# Designing an Antibody Against Glycine Cleavage System Protein H

The target is glycine cleavage system protein H from a Planctomycetota bacterium.

Target sequence: MAGDPPIATPADRHYERTRHVWAHRNADSGRVRIGIDALALESLGELAYVALRATGSSVARGESVGTLEAAKMTSDIATPIAGKIVARNDVVLGDPLAVNREPYGGGWLLELEPSAWEDDAAELVTGSDVAEWAAGEAARIAAEGRLD

Starting antibody, heavy chain (HC) and light chain (LC) variable domains: VH: EVKLHQSGAELVNPGASVKISCKAPGYSVTSQLMEWVKQRPGHGLEWIGEIIAKIDYLNYNEKFKDKATFTADTSSNTAYMQLSSLTSDDSAVYYCAKQLFLYWGQGTTVTVSS VL: DIELTQSPSSMYASLGERVTITCKASQDIGKALNWFQQKPGKSPKTLIYHTDKLEDGVPSRFSGSGSGQDYSLIISSLEFEDMGIYYCLQFREPPFTFGGGTKLELK

Predicted complex (target, then binder):
Amino acid sequence: MAGDPPIATPADRHYERTRHVWAHRNADSGRVRIGIDALALESLGELAYVALRATGSSVARGESVGTLEAAKMTSDIATPIAGKIVARNDVVLGDPLAVNREPYGGGWLLELEPSAWEDDAAELVTGSDVAEWAAGEAARIAAEGRLD
Amino acid sequence: EVKLHQSGAELVNPGASVKISCKAPGYSVTSQLMEWVKQRPGHGLEWIGEIIAKIDYLNYNEKFKDKATFTADTSSNTAYMQLSSLTSDDSAVYYCAKQLFLYWGQGTTVTVSS
Amino acid sequence: DIELTQSPSSMYASLGERVTITCKASQDIGKALNWFQQKPGKSPKTLIYHTDKLEDGVPSRFSGSGSGQDYSLIISSLEFEDMGIYYCLQFREPPFTFGGGTKLELK
Repeated sequence: MAGDPPIATPADRHYERTRHVWAHRNADSGRVRIGIDALALESLGELAYVALRATGSSVARGESVGTLEAAKMTSDIATPIAGKIVARNDVVLGDPLAVNREPYGGGWLLELEPSAWEDDAAELVTGSDVAEWAAGEAARIAAEGRLD
Repeated sequence: EVKLHQSGAELVNPGASVKISCKAPGYSVTSQLMEWVKQRPGHGLEWIGEIIAKIDYLNYNEKFKDKATFTADTSSNTAYMQLSSLTSDDSAVYYCAKQLFLYWGQGTTVTVSS
Repeated sequence: DIELTQSPSSMYASLGERVTITCKASQDIGKALNWFQQKPGKSPKTLIYHTDKLEDGVPSRFSGSGSGQDYSLIISSLEFEDMGIYYCLQFREPPFTFGGGTKLELK
């Protein structure tokens, strides 16, 4: 019996398979928000500091756009899509725990004007494929936590 | 253990510049956040600023924006801080630190002759 | 800028005494606070990170607590090697700021 992961992974956005950065496109504006999914946050724990690249920067898919600083861990933020950074989430910069509380809502990190959405999105997990991918990743993360 | 290694003490003339190095074996100094701190005798600790060189992320304390310049060299995995237009107020011990000040370098003493 | 006020600025204590050092922030810093010990001629050494987490290799007589604006470092039973200057640091938001220090001396 395939179990839903205990951690939410909404199917209405696109997920990068290994770096766990989600992308959510606003249908009206065409702008894309990115954030860290709840599975990655299970591994990182509570965030202490978020460093984000400046607005106006143009970035390629997979390029680093910042770091997440947890107590004893630093994680790179690799953008799942190419584009121009048009906004940083000031709420998260002033309160990194907003990412932990609402990873898919108020915990978004950057907003981009995409340059190659169709091609980039084709490389991401979305819709009916999310549940199986998320279950696999939850199992991998749990196994890593048991290794000592 | 994480160890940060800084360049040695400097005795310099007023108006000159000095460049302090910081190495972090086992860590990339270009892709990770590096902090810089000043400590004057009897004046406590002051945050100078921080850098992630790979993404051109620079955040200077406004007090130091015209004094300090952060750079890094990928080939040598070395972070640098340059202090310019030195005065006696710049005589201090300077530290690099990583992981939100969890790990500190041994310090570099800069003495500006009068 | 977030101001940190340490108390006391200096103190004398006897071996075996319980020592408490406080750090008050000018605004809520969400437990984004570290404690350091500095010996003469040495760099700061992290004792406590994120308010209450003990750094590896630091004796268990050291502990930290607090929330909001009010934070404390506690040494449960003072030892000779604990003499030095203690600093707090907030990393909630730039510019990051340090407390003024607490000099701990043997009575």

Every structure and every binding outcome below is computed, not measured in a laboratory.

## Trial 1

Problem: Residues are counted sequentially along each chain. L33 sits in CDR-H1 of the heavy chain. What does HC L33→V, which trims the side chain slightly, do to binding?

Solution: With HC L33→V, predicted binding is greatly reduced, so leucine stays. In the working design, HC L33 packs against target Y49 and E69. The valine version gives no pose reliable enough to read contacts from. Valine is shorter, so it probably fills this spot less well, though the model cannot show how.

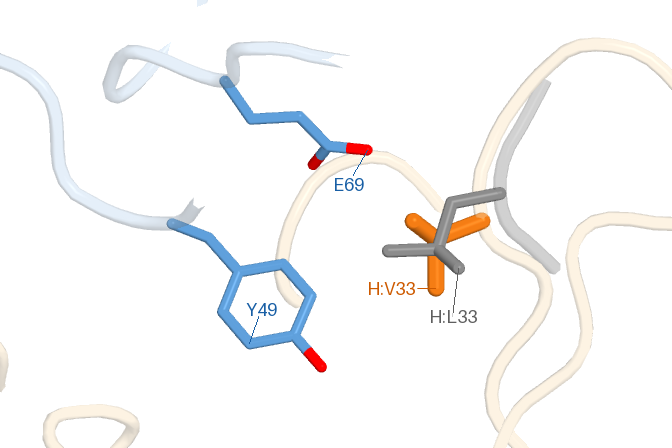
Close-up of HC L33→V with target Y49 and E69; the old side chain is gray, the new one orange and the target's residues blue. Each close-up shows one of several predicted models, with close polar atoms joined by dashes; the text follows the consensus of the predictions, so the two can differ.

## Trial 2

Problem: R92 lies in CDR-L3. What follows from LC R92→Y, which replaces a positive charge with a neutral aromatic ring?

Solution: LC R92→Y is expected to be a much weaker binder, and arginine is kept. That arginine forms a salt bridge with target D95 and a hydrogen bond to the backbone of target G94. Tyrosine carries no positive charge to pair with D95, which likely contributes to the loss. The new pose is too uncertain to say more.

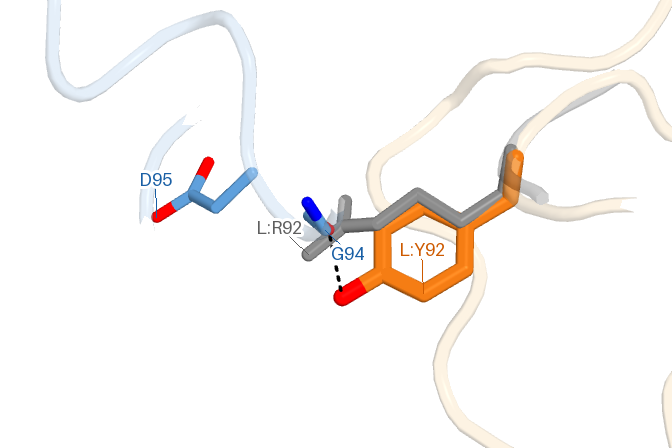
Close-up of LC R92→Y with target G94 and D95.

## Trial 3

Problem: I55 is in CDR-H2. How does binding respond to HC I55→S, a change from a greasy side chain to a small polar one?

Solution: HC I55→S is expected to enhance affinity by a large margin, and it joins the working design. The isoleucine packed only on target S64. The serine hydrogen-bonds to S64 and also touches V65. Nearby, HC K54 now packs on S64, although it also comes near the like-charged target R19, and HC Q32 reaches T74. A small polar side chain probably suits the polar S64 better than a greasy one.

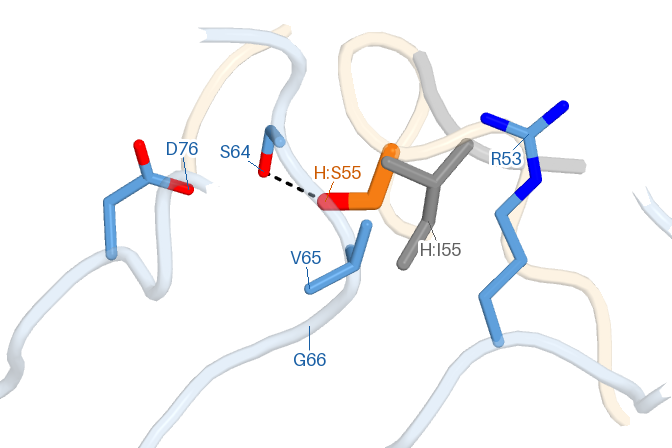
Close-up of HC I55→S with target R53, S64, V65, G66 and D76.

## Trial 4

Problem: Two neighbors in CDR-H2 change together, HC S55→D/D56→L. The first swap adds a negative charge and the second removes one. What is the net effect?

Solution: For HC S55→D/D56→L, predicted binding is reduced, and neither swap is kept. The new D55 only grazes target R53, and the serine's hydrogen bond to S64 is gone. L56 packs on S64 but gives up the salt bridge that D56 held with R53. Losing that charge pair may explain much of the drop, but the trial cannot separate the two swaps.

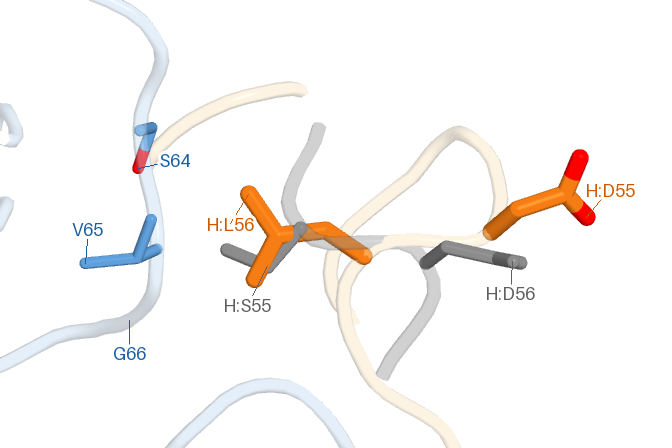
Close-up of HC S55→D/D56→L with target S64, V65 and G66, the old binder laid onto the new pose.

## Trial 5

Problem: The light chain takes two swaps, LC H50→F in CDR-L2 and P94→R in CDR-L3. Does the pair help or hurt?

Solution: LC H50→F/P94→R is expected to reduce affinity severely, so both original residues remain. H50 had packed on target A71, and P94 on target Y49. With no dependable pose for the double swap, the contacts do not explain the result or show which change matters more.

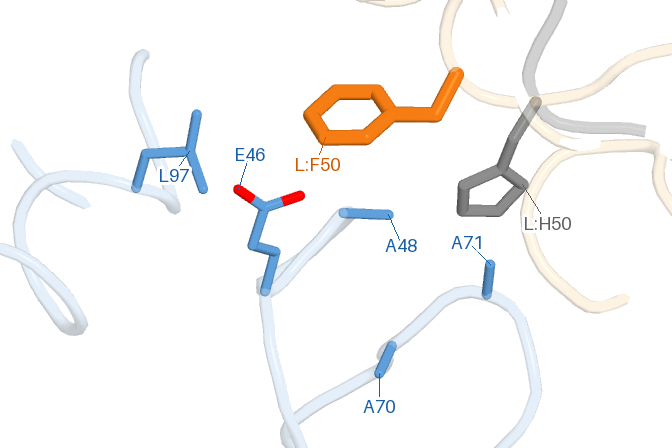
Close-up of LC H50→F with target E46, A48, A70, A71 and L97.

## Trial 6

Problem: HC S55→N in CDR-H2 is paired with HC Y103→R in CDR-H3. One keeps a polar side chain and the other introduces a positive charge. What happens?

Solution: HC S55→N/Y103→R is expected to be a far weaker binder, and it is dropped. N55 keeps a hydrogen bond to target S64, and its backbone adds one to R53, but the contact with V65 disappears. R103 now sits near target K72, where tyrosine had made only slight contact. Repulsion between those two positive charges is a plausible cause, though asparagine's share is unknown.

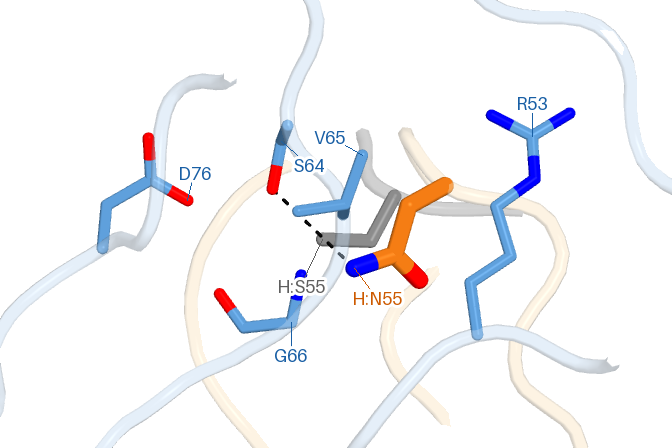
Close-up of HC S55→N with target R53, S64, V65, G66 and D76.

## Trial 7

Problem: HC I52→N changes CDR-H2, while LC Y49→T changes a light-chain framework residue. Can smaller or more polar side chains serve at both places?

Solution: Predicted binding is sharply reduced by HC I52→N/LC Y49→T, so the working design stands. I52 packed on target G66 and T67; N52 has only a hydrogen bond to T67. LC Y49 packed on target K72, whereas T49 makes no lasting contact. HC Q99 and L102 also stop packing on K72. Loss of packing surface is the likely theme, but the blame cannot be divided.

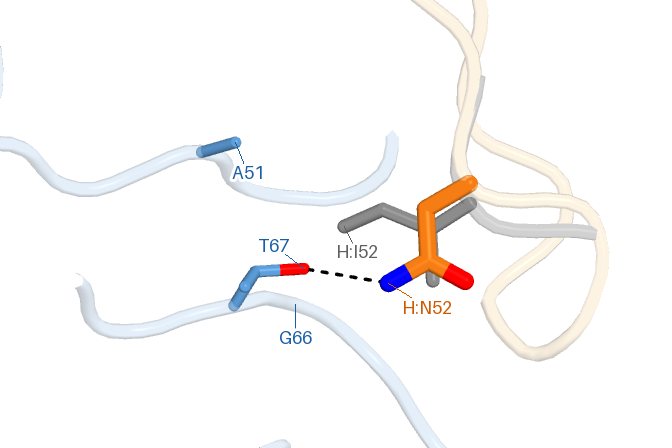
Close-up of HC I52→N with target A51, G66 and T67.

## Trial 8

Problem: HC S55→I in CDR-H2 comes with HC Q99→F in CDR-H3. Both swaps make the surface greasier. Is that an advantage?

Solution: HC S55→I/Q99→F is expected to reduce affinity strongly, and neither swap carries forward. I55 still packs on target S64 but lacks the serine's hydrogen bond and its contact with V65. F99 still packs on K72 but loses the hydrogen bond Q99 made to that residue's backbone. Replacing polar side chains with ones that cannot form these bonds probably costs binding, in shares this trial leaves open.

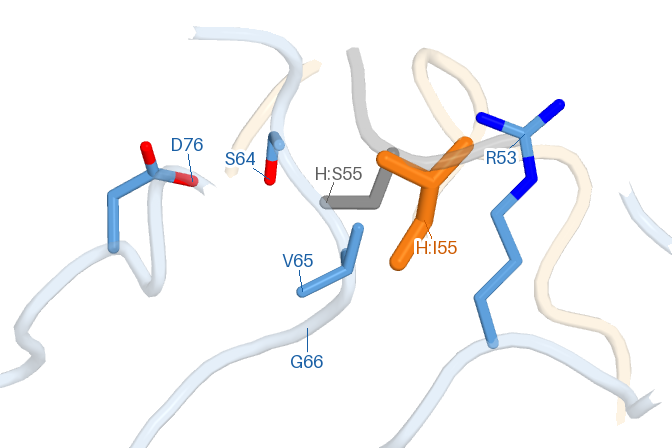
Close-up of HC S55→I with target R53, S64, V65, G66 and D76.

## Trial 9

Problem: Two CDR-L3 residues change, LC F91→Y/E93→T. The first adds a hydroxyl to an aromatic ring, and the second removes a negative charge. Which way does binding move?

Solution: LC F91→Y/E93→T is expected to be a stronger binder, and both swaps enter the working design. The listed contacts do not say why. Position 91 packs on target A48 before and after, and position 93 has no steady contact either way.

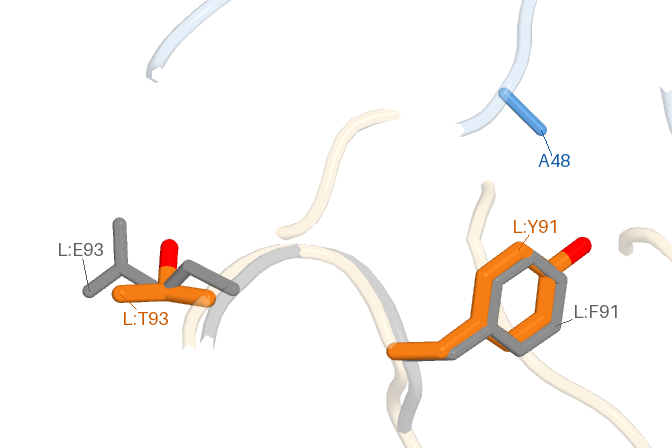
Close-up of LC F91→Y/E93→T with target A48.

## Trial 10

Problem: HC S31→T in CDR-H1 is a mild change, while LC Y91→G in CDR-L3 removes a whole side chain. What does the pair do?

Solution: With HC S31→T/LC Y91→G, predicted binding falls heavily, and both swaps are discarded. Y91 had packed on target A48; G91 merely brushes A48 and Y49. LC H50 also loses its packing on A71. HC position 31 had little contact to lose. The missing aromatic ring is the likelier culprit, though the swaps were not tested apart.

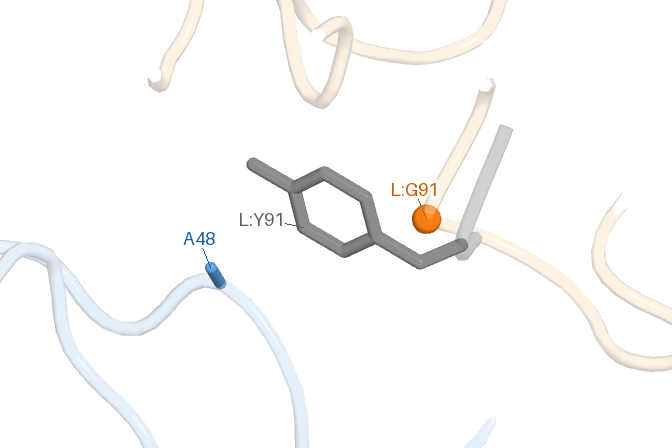
Close-up of LC Y91→G with target A48.

## Trial 11

Problem: LC Y49, the framework residue beside target A71 and K72, is changed alone. Can histidine, another ring but a smaller one, take its place in LC Y49→H?

Solution: No: LC Y49→H is expected to be a much weaker binder, and tyrosine remains. Histidine still packs on A71 and K72, so the local contacts do not account for the size of the loss. Elsewhere, HC Q99 no longer packs on K72, and HC D56 comes near target E63, where two negative charges may repel.

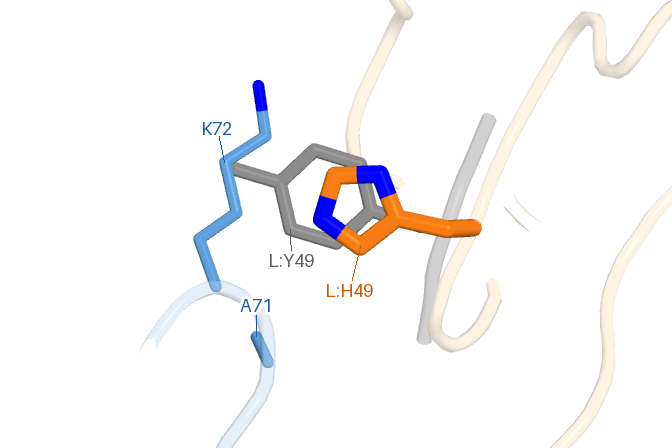
Close-up of LC Y49→H with target A71 and K72.

## Trial 12

Problem: HC S55→I is now made with no partner, returning the starting residue to CDR-H2. How does it compare in the current background?

Solution: Predicted binding is reduced by HC S55→I alone, so serine stays. Isoleucine packs on target S64 but loses the hydrogen bond there and the contact with V65. The salt bridge between HC D56 and target R53 is lost too, while HC Q99 gains a hydrogen bond to T74. Isoleucine's inability to hydrogen-bond through its side chain fits the result.

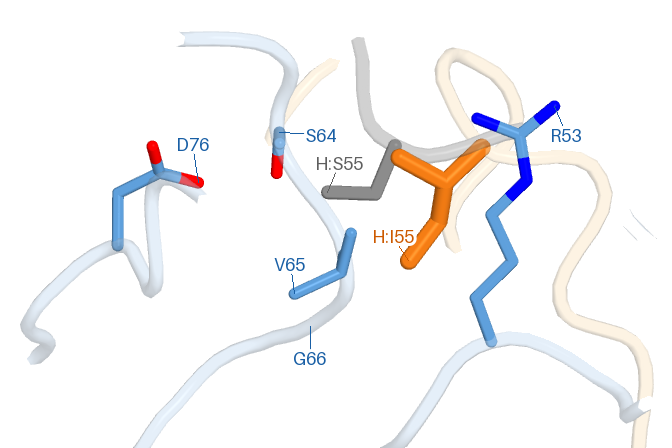
Close-up of HC S55→I with target R53, S64, V65, G66 and D76.

## Trial 13

Problem: In CDR-L3, LC R92→Y/F96→Y puts tyrosine at two positions. What becomes of the interface?

Solution: LC R92→Y/F96→Y is expected to reduce affinity, and neither swap is adopted. The antibody settles in a different pose, so contacts cannot be matched one for one. R92's hydrogen bond to the backbone of target G94 is gone, and Y92 just skims T55. F96 had packed on target Y49; Y96 instead hydrogen-bonds to R88. Losing arginine's charge may weaken the original arrangement, but the pair is not resolved.

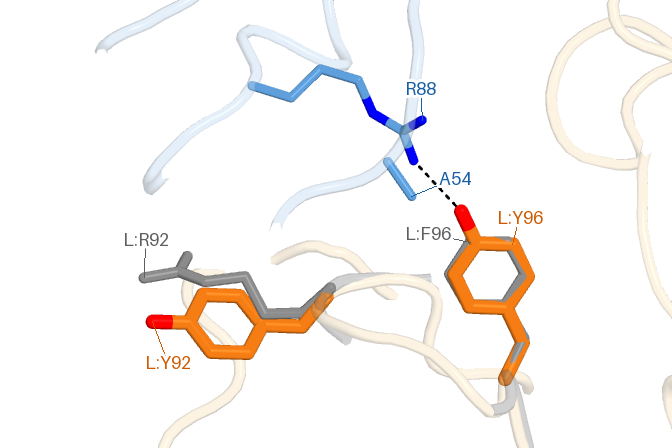
Close-up of LC R92→Y/F96→Y with target A54 and R88, the old binder laid onto the new pose.

## Trial 14

Problem: K53 sits in CDR-L2 next to target A71. Would an aromatic ring do better there, as in LC K53→F?

Solution: LC K53→F is expected to be a weaker binder, so lysine is retained. Lysine packs on A71, while phenylalanine finds no stable contact with the target. That lost contact is the simplest explanation.

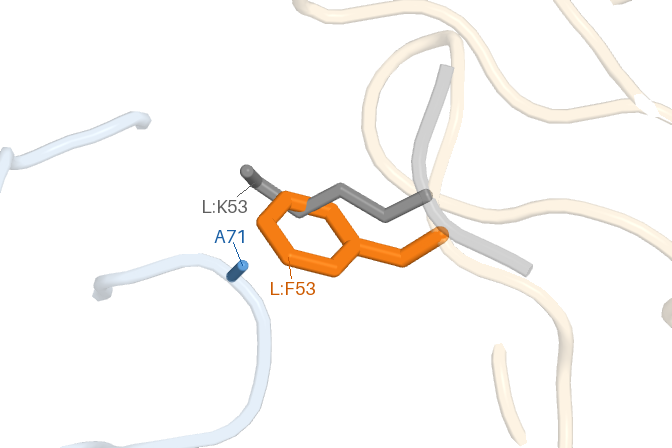
Close-up of LC K53→F with target A71.

## Trial 15

Problem: Tyrosine is placed on both chains at once, with HC I52→Y in CDR-H2 and LC H50→Y in CDR-L2. What does the pair change?

Solution: HC I52→Y/LC H50→Y is expected to enhance affinity, and both swaps are carried forward. Y52 packs on target G66 and T67 and hydrogen-bonds to D76. Y50 packs on E46, A48 and A71 and hydrogen-bonds to E46. HC S55 loses its hydrogen bond to S64, yet the balance is favorable. Tyrosine probably helps by combining ring packing with polar contact to acidic residues, though the two gains are not separated.

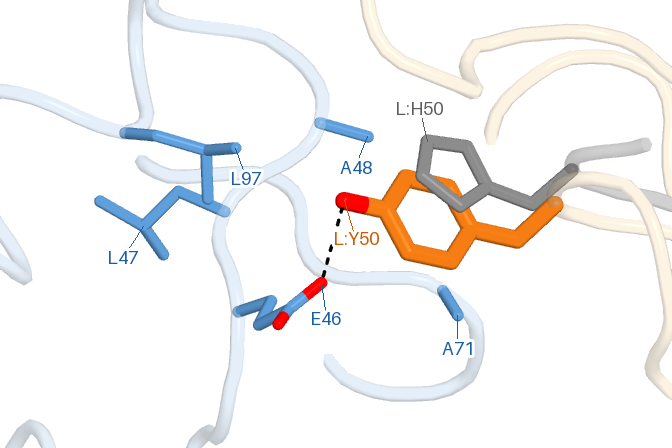
Close-up of LC H50→Y with target E46, L47, A48, A71 and L97.

## The Best Design

The overall best is the working design after Trial 15. It carries HC I52→Y/I55→S and LC H50→Y/F91→Y/E93→T, and is predicted to bind far more strongly than the starting antibody.

Final sequence: VH: EVKLHQSGAELVNPGASVKISCKAPGYSVTSQLMEWVKQRPGHGLEWIGEIYAKSDYLNYNEKFKDKATFTADTSSNTAYMQLSSLTSDDSAVYYCAKQLFLYWGQGTTVTVSS VL: DIELTQSPSSMYASLGERVTITCKASQDIGKALNWFQQKPGKSPKTLIYYTDKLEDGVPSRFSGSGSGQDYSLIISSLEFEDMGIYYCLQYRTPPFTFGGGTKLELK

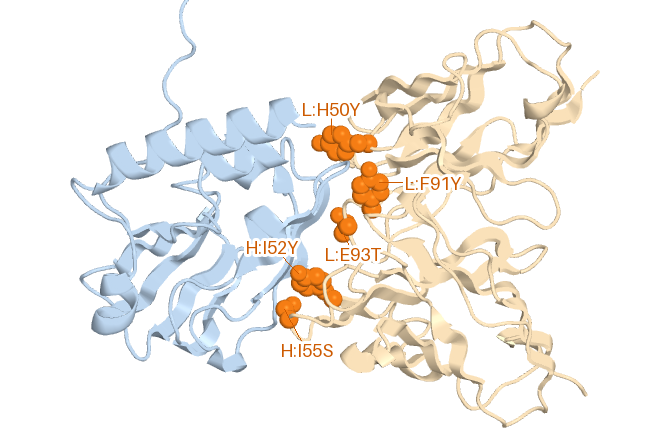
The whole final complex, target pale blue and binder pale orange, with the side chains that differ from the start as orange spheres.

## What This Target Wants From a Binder

The predictions favor a snug greasy residue at HC 33, where leucine packs on target Y49 and E69 and even valine costs a great deal. At HC 55 they favor small and polar: serine beats isoleucine in both directions when changed alone. Aspartate and asparagine also fare worse there, but only alongside other swaps.

Tyrosine is favored at LC 49, where histidine alone fails. It also appears in the improved pairs at HC 52, LC 50 and LC 91, so its individual value at those three is less certain.

Charge should match the target's. Keep LC R92 facing D95, HC D56 facing R53, and LC E55 and D56 facing K72. Keep LC K53 for its contact with A71.

The predictions advise against losing the arginine at LC 92 or removing the side chain at LC 91. More tentatively, they caution against placing a positive charge near K72 at HC 103, or giving up the hydrogen bond from HC Q99 to K72's backbone.